Minibinder design against phosphoribosylglycinamide formyltransferase 1

The binder covered a surface of loops and short stretches of helix on phosphoribosylglycinamide formyltransferase 1 from a Crocinitomicaceae bacterium. This surface mixed glycines and small polar residues with leucines, a tyrosine, a histidine and several lysines. All structures and binding effects described here were computed estimates, and confirming them would take experiments.

The target sequence was: MVKRIVIFASGSGSNAANIIQHFESNDQVQVVGICCNNSNAGVLNIAARNGVASHVFNKSELETTDVVDEILIKASPDLIVLAGFLLKFPNRLVHRYDGQVINLHPSLLPKFGGKGMYGTHVHKAVLQAGELESGITVHFVNDEYDDGAIIAQFSCELVDEETPASLQLKIKALEEMHFPTTVEKVLFKEFAH

The starting binder, 63 residues long, was: MKVEIDYDPEIGRLWIFLVEDEDDIEAPVEGELDGPYADLYDQLKAADSEEERVALVKEFAGY

Structure prediction before any mutation:
Amino acid sequence: MVKRIVIFASGSGSNAANIIQHFESNDQVQVVGICCNNSNAGVLNIAARNGVASHVFNKSELETTDVVDEILIKASPDLIVLAGFLLKFPNRLVHRYDGQVINLHPSLLPKFGGKGMYGTHVHKAVLQAGELESGITVHFVNDEYDDGAIIAQFSCELVDEETPASLQLKIKALEEMHFPTTVEKVLFKEFAH
Amino acid sequence: MKVEIDYDPEIGRLWIFLVEDEDDIEAPVEGELDGPYADLYDQLKAADSEEERVALVKEFAGY
């Protein structure tokens, strides 16, 4: 049976592109949809270039209607991947897709997670704390937000002259190297935890 | 509420935050500074009030 992925993203969509490319030659896995809350976002161009269906909704439609619920029912995903999705994924969808929603966070959780930890705020906090390493965390999403079970973590060392910009490049490299393969392991239940 | 703009030209990445206070931060906008993002950036620079900046960001991000 073909495994079906739906990706949620809010911005440039670099991780969506990485996932699409990774599965391009795999006939057992299909990215069947990209869901995005920002009609201006670059991820929609990635969807169009790769022949992947895209769905645009606003915050109100996500939170107070069944528009996104209907999209997901029709898509029938085996896995929902939150990759640079900047809105809260609603608890009703977390419960409906229990064990089928994963997120990528650009820190070594439980450190530097939670409210207000987006983008460069994460990297600035890591560097201000004097940390010797940073990294990425892939985890299941539950109704406790960033408290879902950790699937995998990948780290990088920090140097004395590290800046938020240089750290962001290291994090992007970890994402490119590890996130698509981690998604594959989750789909086939071949992860260590 | 105010708009905080974080643009890193070394990476070419734009982040725009909506900040109510230190404990209430949202990140509605992330992308490269081109096309509609460059238009938004210019509008934010030209805006006369914080209320106008917040409204521009919310409309852009589908709030």

The first variant combined F17Y and E30D in the binder. F17, on the second strand, had rested against target H121, while E30, on the fourth, had made hydrogen bonds to target S12, including its backbone. The calculation disfavored the pair relative to the starting design. Y17 added a hydrogen bond to target T120, but D30 only grazed S12, probably because aspartate is one carbon too short.

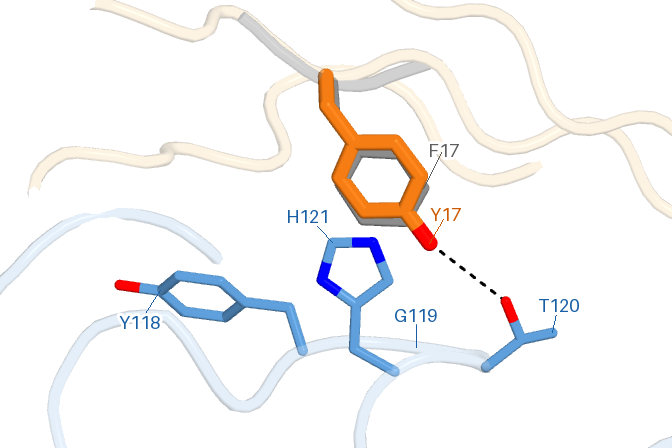
F17Y is shown with target Y118, G119, T120 and H121, the old side chain in gray, the new one in orange and target residues in blue. Each close-up shows one of several predicted models, with close polar atoms joined by dashes; the discussion ignores those that don't recur across predictions.

E26L and A27L replaced a third-strand salt bridge to target K59 and a loop alanine lying against target Y118. This variant was strongly disfavored. The binder shifted: L26 touched K59 without a charge to pair with it, L27 left Y118, and binder F17 and I25 lost target H121. Lost charge pairing, added bulk or both may have displaced it.

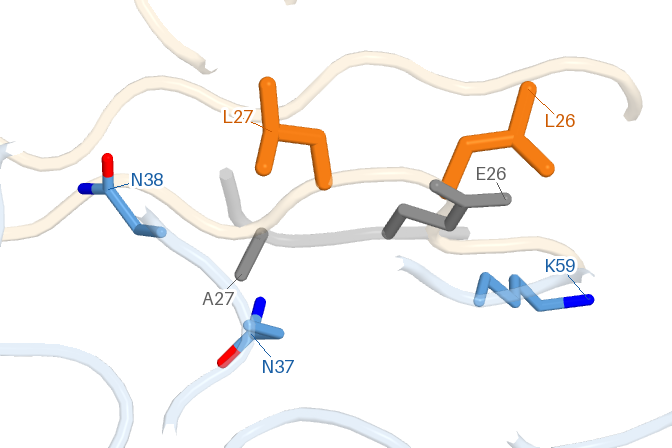
E26L and A27L are shown near target N37, N38 and K59, with the old binder laid onto the new pose.

I11R changed a loop residue that had leaned on target A165 and Q168, and came with F17Y beside target H121. The calculation disfavored this combination. R11 touched target L169 instead, and Y17 made hydrogen bonds to T120 and its backbone. Arginine may have suited the partly nonpolar patch poorly, and the tyrosine's extra bonds again brought no net gain.

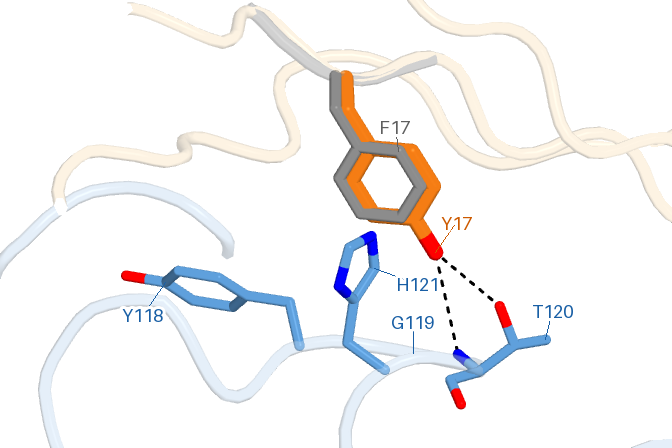
F17Y is shown beside target Y118, T120 and H121.

A27G removed the methyl group against target Y118, and E30L replaced the glutamate bonded to target S12. Together they were heavily disfavored, and no reliable bound arrangement emerged. A leucine side chain cannot form hydrogen bonds and glycine loosens a loop, so either could have contributed.

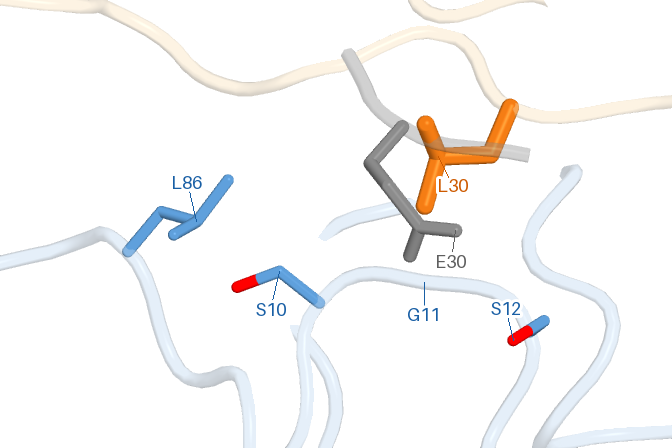
E30L is shown with target S10, G11, S12 and L86.

R13K altered a second-strand arginine near the like charge of target K172, while Y37M altered a first-helix tyrosine resting on target N40. The calculation strongly disfavored the variant and could not place it with confidence. Lysine presumably left the repulsion unresolved, while methionine gave up a flat ring against the asparagine.

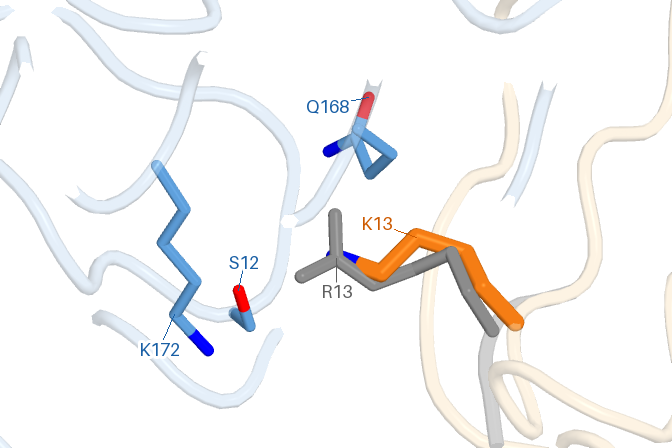
R13K is shown among target S12, Q168 and K172.

I11L changed the residue against target A165 and Q168, and D24P replaced a third-strand aspartate that had only brushed target K115. The pair was favored by the calculation and became the best design so far, so both substitutions were carried forward. L11 kept its partners and added target L169, while P24 took over from binder I25 against target H121. Binder E4 also gained a hydrogen bond to H121, and F17 reached target Y118. Fuller nonpolar contact and a stiffer backbone were plausible reasons, though the two substitutions were not tested apart.

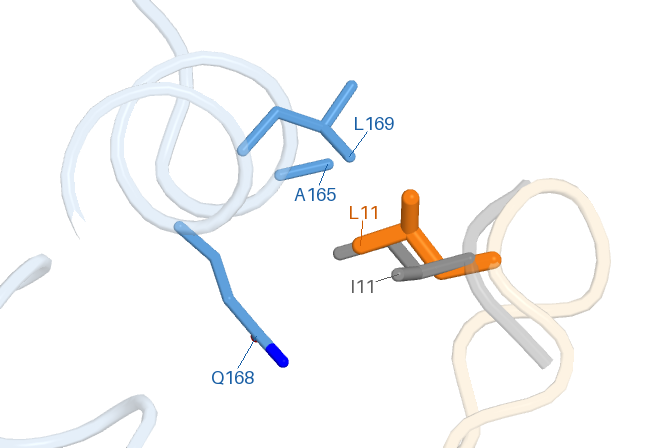
I11L is shown against target A165, Q168 and L169.

I5V shortened a first-strand residue with no lasting target contact, and A61G changed a second-helix residue whose backbone bonded to target N37. Compared with the best design so far, this was strongly disfavored. V5 stayed out of contact, G61 lost the bond, and binder Y63 came off target K59. Glycine may have loosened the helix end, or valine may have weakened the binder's own packing.

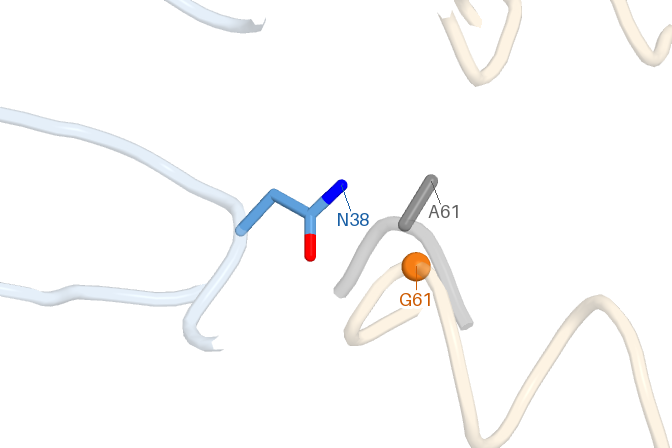
A61G is shown near target N38.

P24N and P28A replaced two prolines, the first against target H121 and the second in a loop skimming target N38 and L86. The calculation disfavored this by a wide margin. N24 bonded to target K59 and A28 settled on L86, but binder A27 lost target Y118 and A61 lost its bond to N37. The prolines may have been holding this segment in shape.

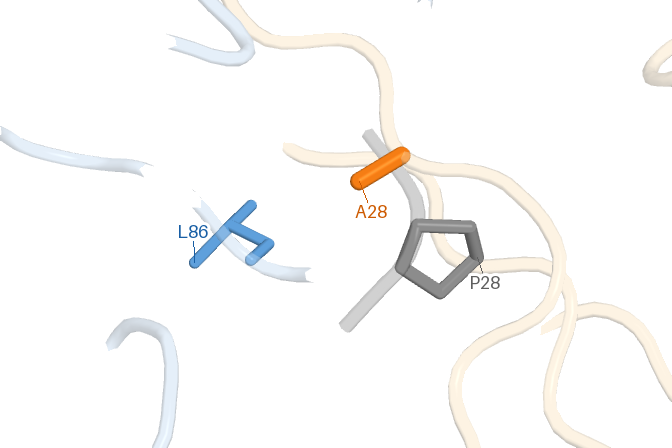
P28A is shown next to target L86.

E30Q, at the residue bonded to target S12, was paired with A61G, at the backbone bond to target N37. The result was strongly disfavored. Q30 kept only the bond to the S12 backbone and touched target G11. G61 held its bond this time, but neighboring F60 lost its backbone bond to target N40, again suggesting an unsettled helix end.

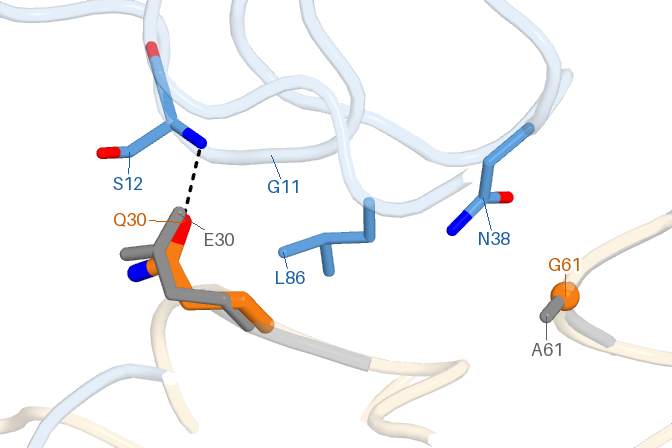
E30Q and A61G are shown with target G11, S12, N38 and L86.

L11T replaced the leucine spanning target A165, Q168 and L169, and A27M enlarged the alanine against target Y118. The calculation heavily disfavored them. T11 retained only L169. M27 spread across target L86, Y118 and G119, while binder W15 lost L86. Threonine probably covered too little, and methionine may have crowded the tryptophan aside.

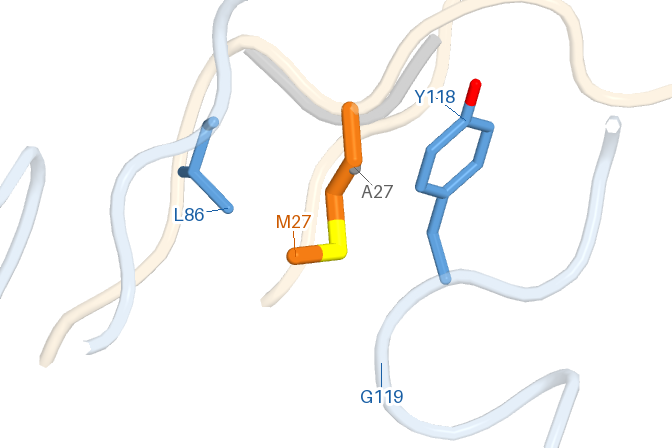
A27M is shown with target L86, Y118 and G119.

D8E lengthened a first-strand residue at the fringe of target A165, alongside E30Q at the hydrogen bonds to target S12. This variant was disfavored. E8 remained peripheral and Q30 preserved both bonds, so the contacts offered no clear explanation.

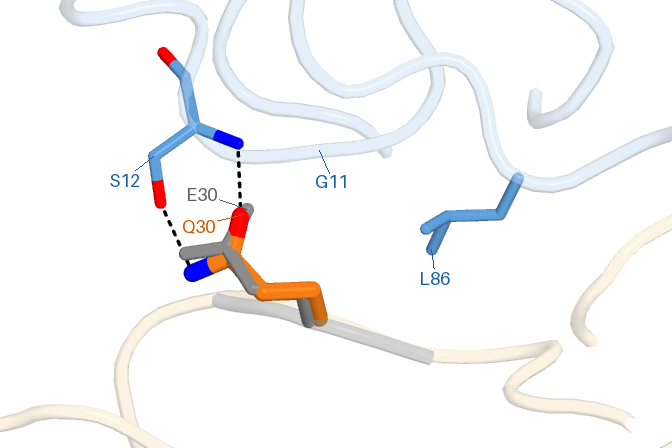
E30Q is shown beside target G11, S12 and L86.

P24M replaced the proline on target H121. With it came F60Y, at a second-helix residue that had lain against target N38 and N40 and bonded to N40 through its backbone. Strongly disfavored by the calculation, the variant had no dependable docked position. Lost rigidity or a poorly accommodated hydroxyl could have been responsible.

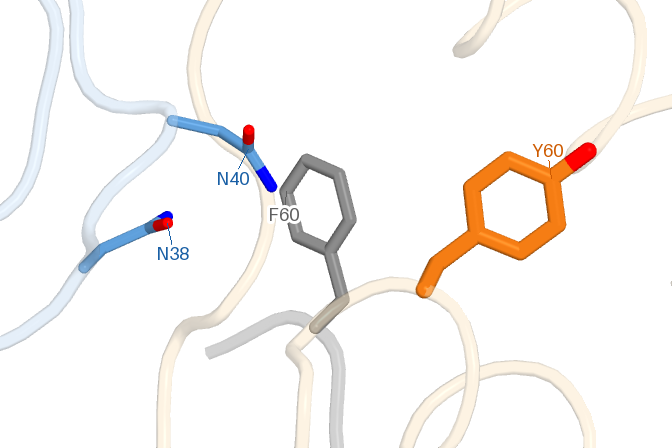
F60Y is shown with target N38 and N40.

L11F put a ring at the contact with target A165, Q168 and L169, and E26Q neutralized the partner of target K59. The calculation disfavored the pair. F11 touched only L169, and Q26 scarcely reached K59. The ring probably fitted less well than leucine, and an amide cannot sustain a salt bridge.

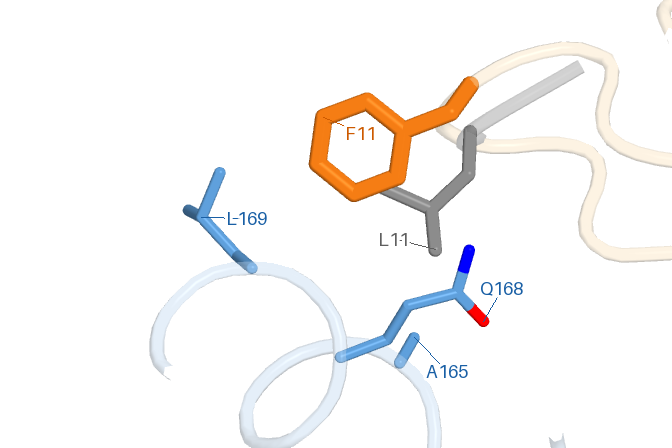
L11F is shown against target A165, Q168 and L169.

F60Y and A61G changed adjacent helix residues that had engaged target N37, N38 and N40. They were strongly disfavored, and the binder's placement became uncertain. Every variant containing either substitution had fared poorly, suggesting a sensitive helix end, though neither was tried alone.

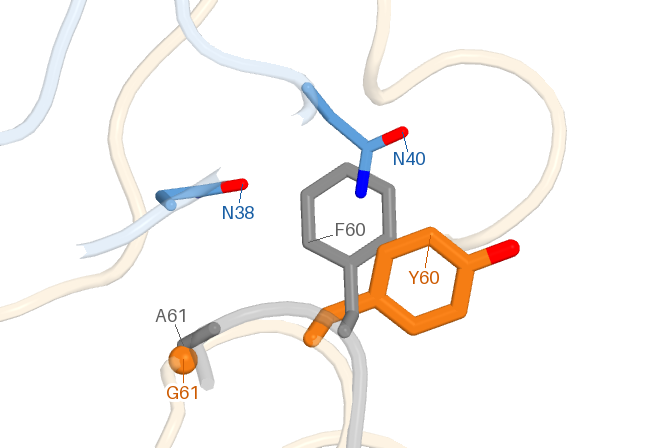
F60Y and A61G are shown near target N38 and N40, with the variant laid onto the earlier design's pose.

R13E reversed the charge near target K172, together with E30Q at the residue bonded to target S12. The calculation favored this variant, and both substitutions were kept. E13 formed a salt bridge with K172 and both touched and hydrogen-bonded to target Q168. Q30 held both S12 bonds, and binder W15 gained target Y118. Turning repulsion into attraction was the likeliest reason, since E30Q had also appeared in two disfavored variants, but R13E was not isolated.

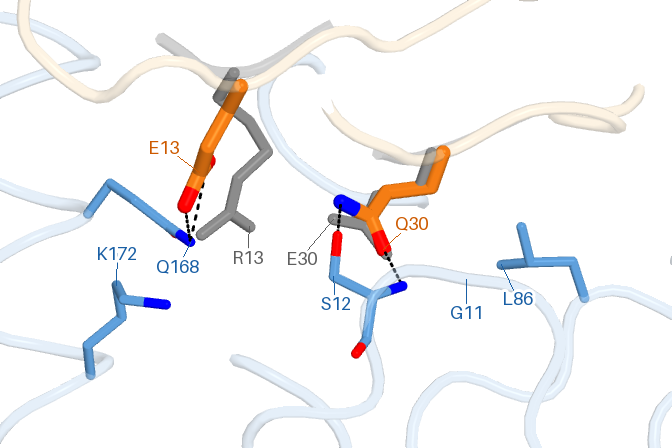
E30Q and R13E are shown with target G11, S12, L86, Q168 and K172.

The best design overall carried I11L, R13E, D24P and E30Q. It was favored over the start and had a confidently predicted interface.

Its sequence was: MKVEIDYDPELGELWIFLVEDEDPIEAPVQGELDGPYADLYDQLKAADSEEERVALVKEFAGY

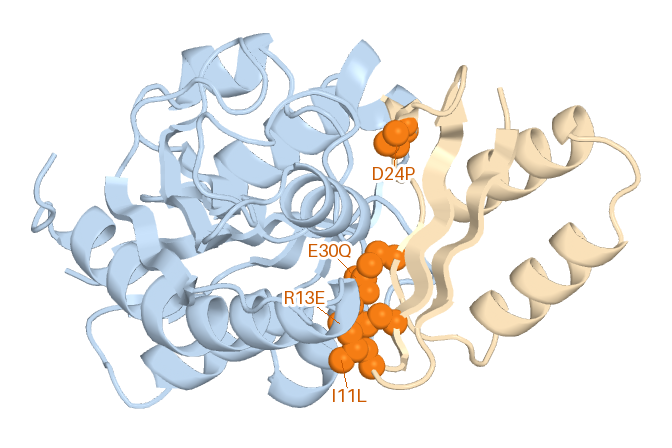
The whole final complex is shown with the target in pale blue, the binder in pale orange and side chains differing from the start as orange spheres.

On this target, the predictions favored acidic binder residues facing lysines, with E13 at target K172 and D6 at target K124, and retaining glutamate at 26. They favored leucine at binder position 11 against target A165, Q168 and L169. Binder W15, F17, P24 and the small A27 covered the target patch of L86, Y118, G119 and H121, with E4 bonding to H121. Position 30 appeared to need a long polar side chain, glutamate or glutamine, to reach target S12. Binder P36, Y37 and residues 60 to 63 held target N37, N40, K59 and L87, partly through backbone bonds.

The changes to avoid, with the caution that all were tested in pairs, were tyrosine at binder 17 or 60, glycine at 61, a larger or smaller residue at 27, loss of the prolines at 24 and 28, and arginine, threonine or phenylalanine at 11. The predictions also gave no support to keeping a positive charge opposite target K172.